The target was a DUF4164 domain-containing protein from Rhodobacterales.

Target sequence: MAENIDNLVLEQLRLIREDFKRMDKRFDDLEAKVDELGVRAQSTEGVLFGLGGYIRSIDERVEHIEKKLGIE

Starting minibinder sequence: SLEEIKRQIQAIIRRIEDLMAEVKAVQAELNSTLAKLLDHIANPGGSPEEFARLMKKFTDLSKERGSIYQKAQASLRKMKRLMIEAAAIIAALS

Here is the predicted structure of the unmutated complex.
């Protein structure tokens, strides 16, 4: 009777350790996926910078044309 | 208790999974908006007002993705703290 209870307690501890080992592995996977989001956010900043440059280029060309035509 | 820590970790995992699903939708909208912006550049007869609207939309979506990223990072930090607490309890039971 006491030996069976000790075996049940040891089995419960083993199951608990396995649960948290699986959670640890899950954490590593989630962390890697979240890190990928950071890389994508950084690359979007580059796109915004390029589009801003394009808009400024258009504004400069329009201003130049307006100056030549005397439209201000 | 270990059971309470387990429940909290499981809730955090669900939250991170929800955030990643949310960002997937935002990514799809970013890709679509960028395609429309590039099409507008290639076809300059389009409306300047529409281009400005698309630029604002792209900017707002980029900020939304950044917010989701920050929320996911915060959730990961909380999960790590709980895992450390659980490891200490398990060590004490051993």
């Amino acid at each position: 009777m006491a030996e069976n209870i000790d075996n049940l307690v040891l089995e419960q501890l083993r199951l608990i350790r396995e649960d948290f080992k699986r959670m640890d592995k899950r954490f590593d996977d989630l962390e890697a996926k979240v890190d990928e989001l950071g890389v994508r956010a950084q690359s979007t900043e580059g796109v915004l910078f390029g589009l801003g440059g394009y808009i400024r280029s258009i504004d400069e060309r329009v201003e130049h044309i307006e100056k030549k035509l005397g439209i201000e | 208790s270990l059971e309470e820590i387990k429940r909290q970790i499981q809730a955090i995992i669900r939250r991170i999974e929800d955030l990643m699903a949310e960002v997937k939708a935002v990514q799809a909208e970013l890709n679509s908006t960028l395609a429309k912006l590039l099409d507008h550049i290639a076809n300059p007869g389009g409306s300047p007002e529409e281009f400005a609207r698309l630029m604002k939309k792209f900017t707002d979506l980029s900020k939304e993705r950044g917010s989701i990223y920050q929320k996911a990072q915060a959730s990961l930090r909380k999960m790590k703290r709980l895992m450390i607490e659980a490891a200490a309890i398990i060590a004490a039971l051993s």

All structures and binding outcomes below are computer predictions, and none was measured.

## Mutant 1: L93V

Binder L93, at the end of helix 2, rested against target L13. With valine in its place, predicted affinity was essentially unchanged, and the starting design was retained. The shorter side chain only grazed L13, suggesting that close packing there contributed little.

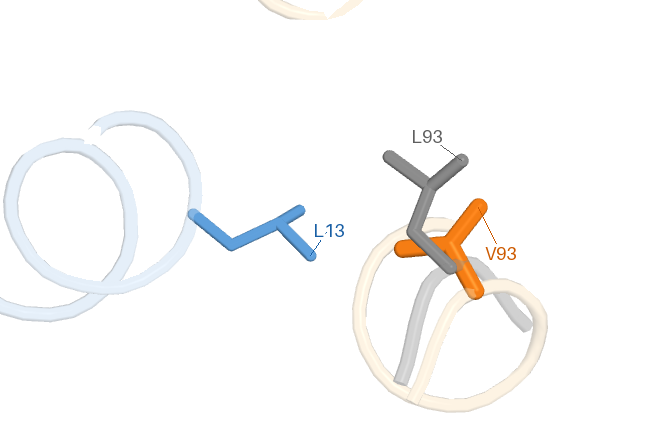
L93V beside target L13, with the old side chain in gray, the new one in orange and the target in blue. These views use one predicted model apiece and draw its polar contacts as dashes; a bond that most other predictions lack is treated as absent in the text.

## Mutant 2: E17W+M55L

Binder E17, on helix 1, formed a salt bridge with target R26, and binder M55, on helix 2, lay against target L51 and I55. The mutant ranked worse than the start. It could not be placed reliably on the target, so its contacts were unknown. Loss of the charge pair is a plausible cause, although neither change was tested alone.

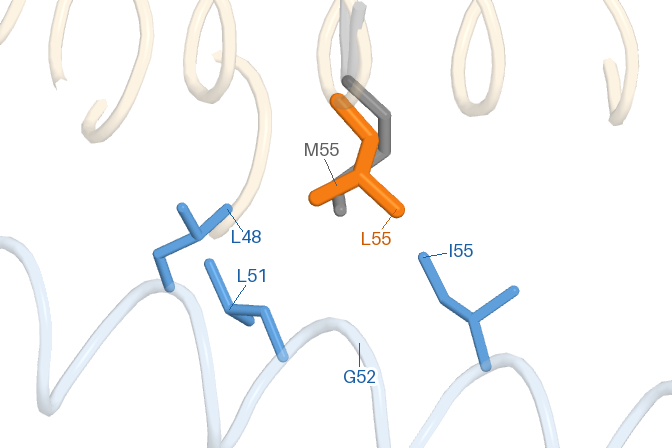
M55L with target L48, L51, G52 and I55.

## Mutant 3: I41W

Binder I41, late in helix 1, touched target Y54. Predicted affinity decreased with tryptophan. The new ring kept Y54 and reached target I58, but binder M55 lost target L51 and I55, and binder F58 lost target V47. The bulky indole may have pushed the neighboring hydrophobic surfaces apart.

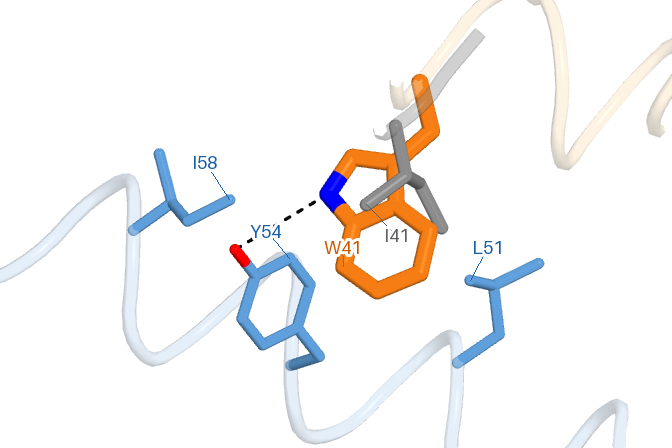
I41W with target L51, Y54 and I58.

## Mutant 4: K6T+Y69M

Binder K6 formed a salt bridge with target D19 and touched M23, while binder Y69 covered target V34, L37 and G38. This pair was inferior by the score. Threonine lost the bridge and scarcely reached M23, and methionine kept only V34 and L37. Binder R65 also lost a hydrogen bond to the backbone of target R40. Either the missing charge or the missing ring could account for the decline.

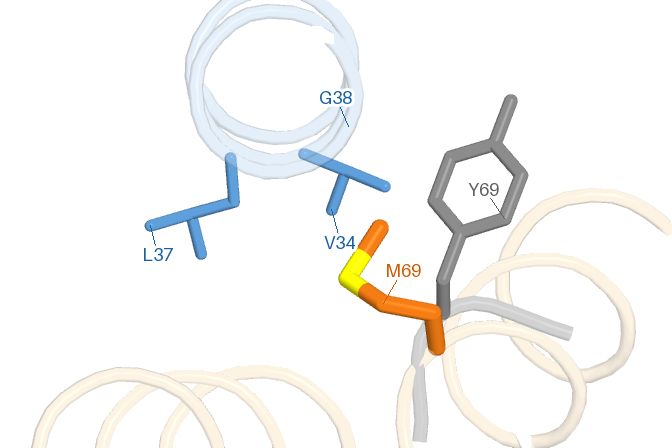
Y69M with target V34, L37 and G38.

## Mutant 5: T59V

Binder T59, on helix 2, made only glancing contact with target L48. The mutant ranked level with the start, which remained the best design so far. Valine, similar in size to threonine, also just brushed L48, so its added hydrophobic surface probably went unused.

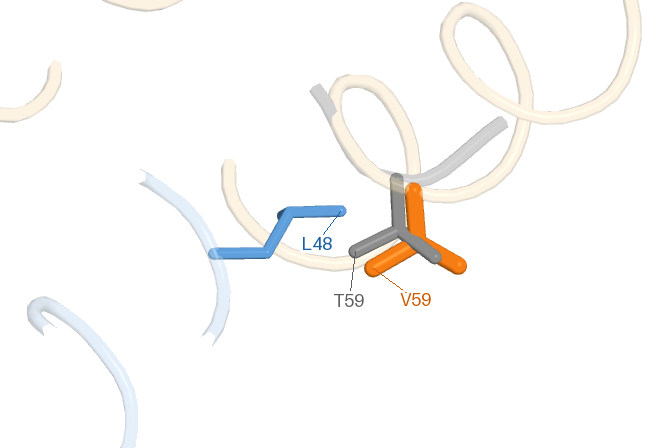
T59V beside target L48.

## Mutant 6: M20I+M83L

Binder M20, on helix 1, leaned on target K33, and binder M83, on helix 2, met target D24 and F27. Predicted affinity increased, and this mutant became the best design so far. Isoleucine kept K33 and added target V34 and L37, while leucine added target M23 to the earlier contacts. Branched side chains, less flexible than methionine, may fit this hydrophobic face more snugly, but the two contributions were not separated.

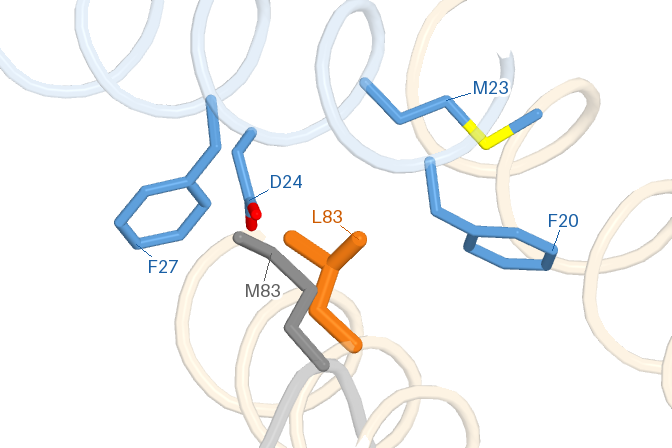
M83L with target F20, M23, D24 and F27.

## Mutant 7: I9F+E17W

Binder I9 sat against target F20 and M23, and binder E17 paired with target R26. The mutant ranked far worse than mutant 6, and its binding mode was uncertain. Phenylalanine may have crowded a site suited to isoleucine, while tryptophan, as in mutant 2, could not supply the salt bridge.

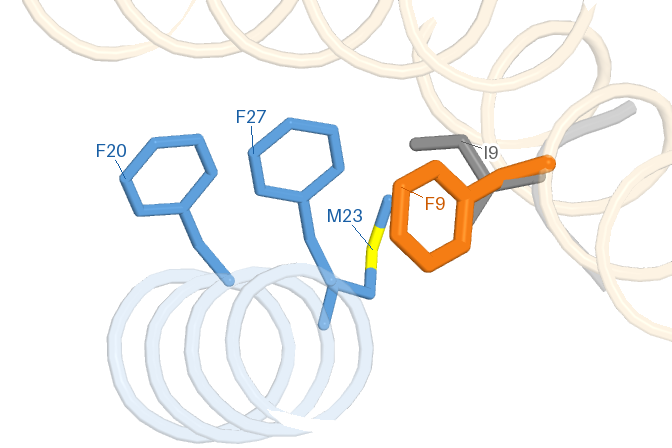
I9F with target F20, M23 and F27.

## Mutant 8: L2S+Q73Y

Binder L2, at the start of helix 1, contacted target I16 and F20, and binder Q73 touched target V34. Together the changes decreased predicted affinity. Tyrosine retained V34 and formed a hydrogen bond with target D35, but serine hardly reached either partner of the leucine. Binder R65 also lost its hydrogen bond to target T44, and packing on target Y54 and I55 thinned. These losses apparently outweighed the new bond.

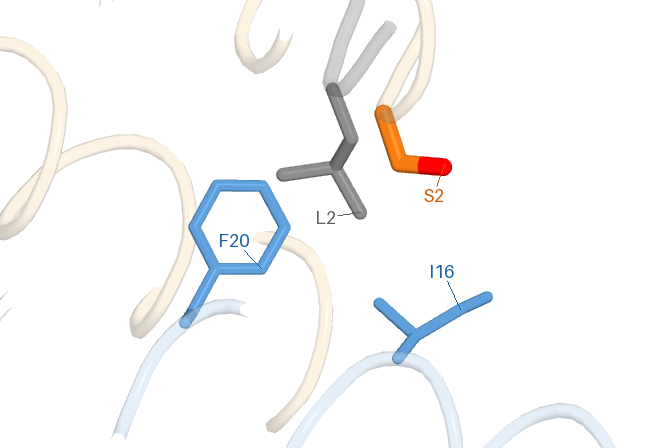
L2S with target I16 and F20.

## Mutant 9: I13A+L34F

On binder helix 1, I13 touched target R26 and L30, and binder L34 touched target V47. The score showed no clear difference from mutant 6, which was kept. Alanine held only R26, and phenylalanine stayed on V47. Binder M79 now reached target L30, perhaps compensating for the shortened side chain.

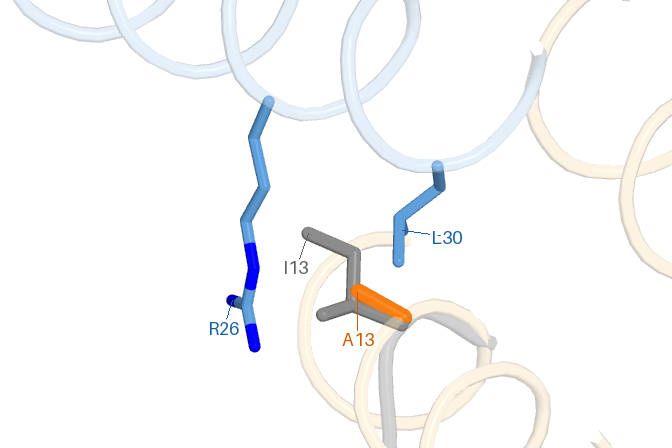
I13A with target R26 and L30.

## Mutant 10: E17F+A72G

Binder E17 supplied the salt bridge to target R26, and binder A72 lay against target V34. A large decrease in predicted affinity followed, with no dependable model of the complex. An aromatic residue again displaced the charge at position 17, and glycine may also have destabilized helix 2 while removing a small packing surface.

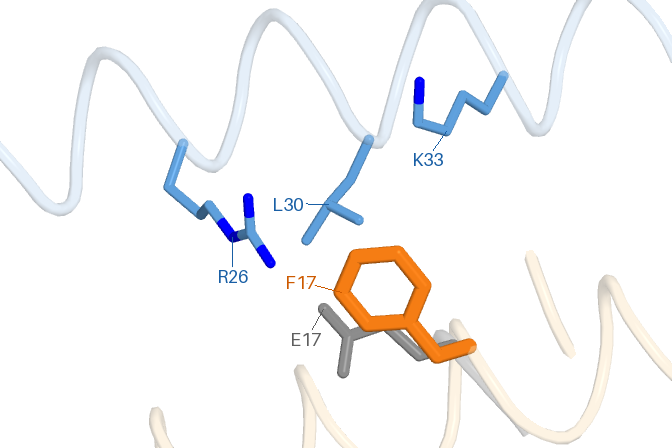
E17F with target R26, L30 and K33.

## Mutant 11: L83G+S94N

Binder L83 nestled among target M23, D24 and F27, and the binder's terminal S94 formed a hydrogen bond with target R17. By the score, the mutant was far inferior. Its position on the target was too uncertain to assign contacts. Glycine would be expected to leave a cavity and loosen the helix, though a contribution from S94N could not be excluded.

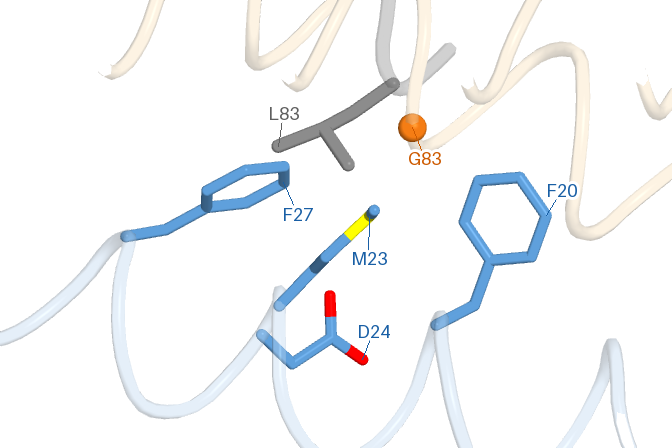
L83G with target F20, M23, D24 and F27.

## Mutant 12: I16L+K80I

Binder I16 contacted target L30, and binder K80 rested on target F27. This combination ranked worse than mutant 6. Both new side chains kept the same partners, and the only loss was a distant one between binder F51 and target Y54. The contacts offered no clear explanation.

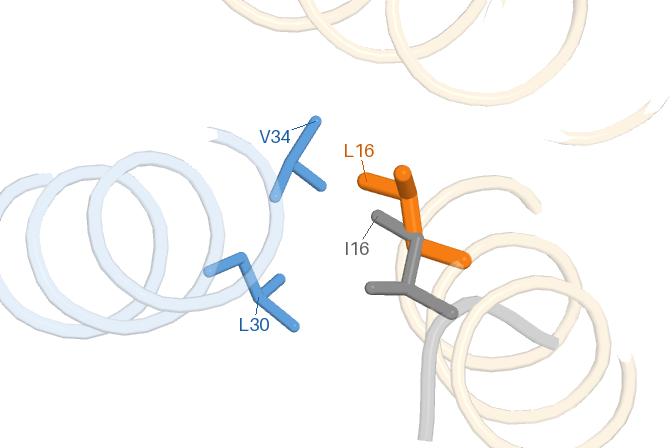
I16L with target L30 and V34.

## Mutant 13: I13F+F51E

Binder I13 lay against target R26 and L30, and binder F51, early in helix 2, against target Y54 and I55. Predicted affinity decreased sharply. The new phenylalanine kept both partners, but glutamate made no lasting contact, and binder I41 and M55 also let go of the target patch formed by L51, Y54 and I55. A charge beside this hydrophobic patch probably released that end of the interface despite contacts gained nearer the middle, although F51E was not tested alone.

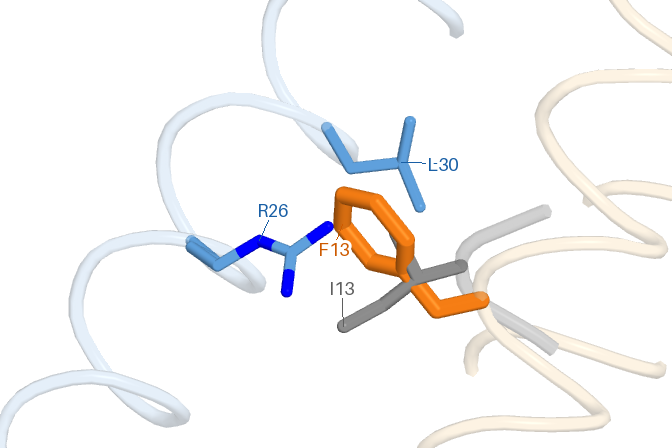
I13F with target R26 and L30.

## Mutant 14: N31D

Binder N31, on helix 1, had no persistent contact with the target. The mutant was superior by the score and replaced mutant 6 as the best design so far. Aspartate formed a salt bridge with target R40. Because it is nearly the same size as asparagine, the gain most likely came from the complementary charge.

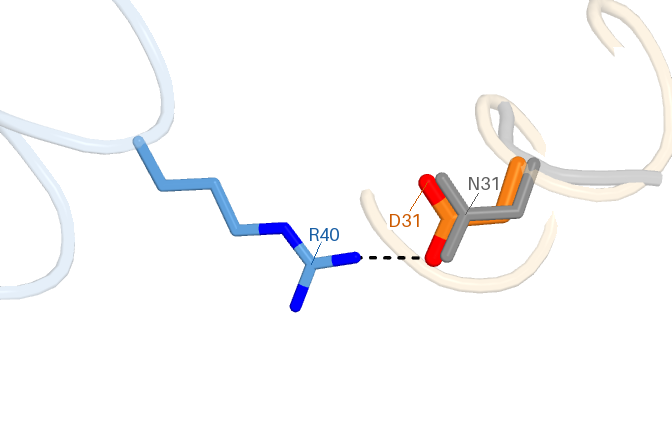
N31D beside target R40.

## Mutant 15: S62M

Binder S62, on helix 2, lightly brushed target E45 and L48. Methionine left predicted affinity about where it was and was not carried forward. It packed against target T44, E45 and L48, while binder M55 lost target I55. The gain and the loss may have offset each other.

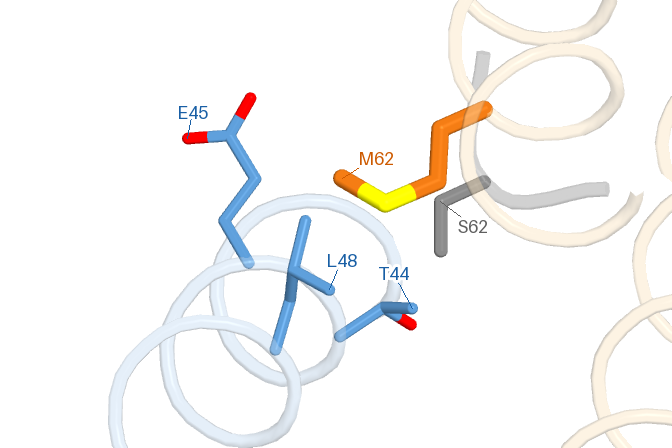
S62M with target T44, E45 and L48.

## Mutant 16: A86M

Binder A86, late in helix 2, touched target F20. The mutant ranked alongside mutant 14, which was retained. Methionine spread over target D19, F20 and M23. Binder L83 and A87 gained contact with F20, but binder L2, I5 and I9 lost it. The larger side chain seemed to redistribute packing between the helices without a net benefit.

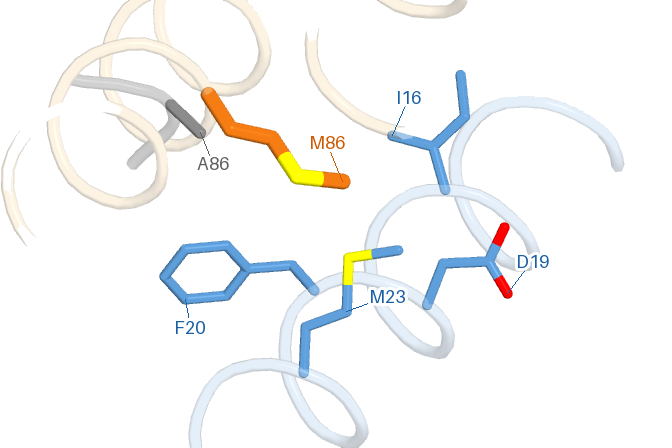
A86M with target I16, D19, F20 and M23.

## Mutant 17: V23E+R65Q

Binder V23 touched target L37. Binder R65 lay against target A41 and T44, forming hydrogen bonds with T44 and the A41 backbone. The pair ranked better than mutant 14 and became the best design so far.

Glutamate kept L37 and formed a salt bridge with target R40, which no longer paired with binder D31. Glutamine retained the A41 packing and the T44 hydrogen bond, and binder F58 gained target L51. Adding an acid and removing a positive charge both plausibly suited the neighborhood of R40, but neither effect was isolated.

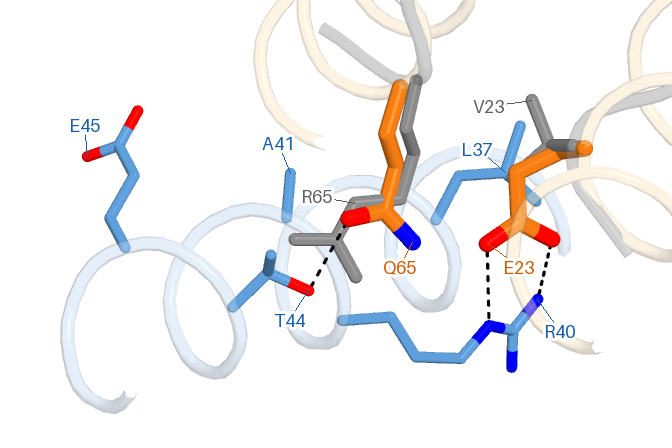
V23E+R65Q with target L37, R40, A41, T44 and E45.

## Mutant 18: Q65L+Y69F

Binder Q65 touched target A41 and formed a hydrogen bond with T44, while binder Y69 covered target V34, L37 and G38. Predicted affinity held roughly steady, and neither change was adopted. Leucine packed against A41 and T44 without the hydrogen bond, and phenylalanine kept the partners of the tyrosine. Nonpolar packing appeared sufficient at these positions, at least in combination.

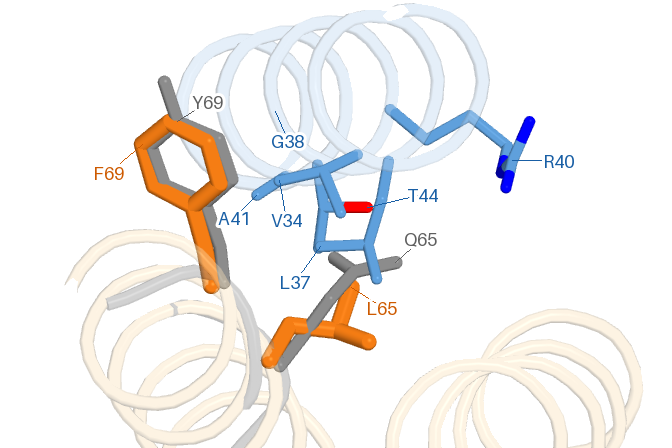
Q65L+Y69F with target V34, L37, G38, R40, A41 and T44.

## Final design and target preferences

Mutant 17 was the best design overall. It carried M20I+V23E+N31D+R65Q+M83L and ranked far better than the start, with a confidently predicted interface.

Final sequence: SLEEIKRQIQAIIRRIEDLIAEEKAVQAELDSTLAKLLDHIANPGGSPEEFARLMKKFTDLSKEQGSIYQKAQASLRKMKRLLIEAAAIIAALS

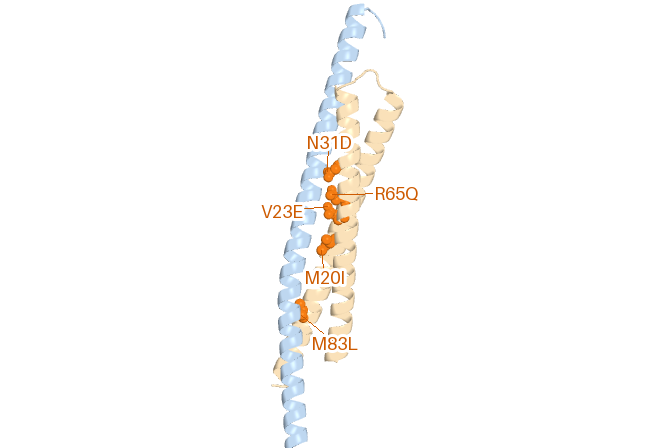
The final complex, with the target in pale blue, the binder in pale orange and side chains that differ from the start as orange spheres.

The predictions favored a long hydrophobic seam between both binder helices and the helical target. At one end, binder L2, I5, I9, A86 and I90 surrounded target F20. In the middle, binder I20, Y69, L76 and L83 covered the target face from M23 to G38, with branched aliphatic residues jointly preferred to methionine at positions 20 and 83, and either tyrosine or phenylalanine accepted at 69. At the other end, binder I41, F51, M55 and F58 covered the target's hydrophobic patch from V47 to I55. Some of these positions, including 58 and 76, were never varied, so their roles rest on modelled contacts alone.

Along this seam, the predictions favored complementary charges: binder K6 opposite target D19, binder E17 opposite target R26, and acidic residues at binder positions 23 and 31 near target R40, accompanied by a neutral residue at 65.

The mutants that ranked worse suggest avoiding aromatic residues at binder positions 9 and 17, tryptophan at 41, a negative charge at 51, small polar residues at 2 and 6, and glycine at 72 or 83. Of these, only I41W was tested alone. Extra contacts from methionine at 62 or 86 brought no predicted gain, probably because they came at the expense of existing packing.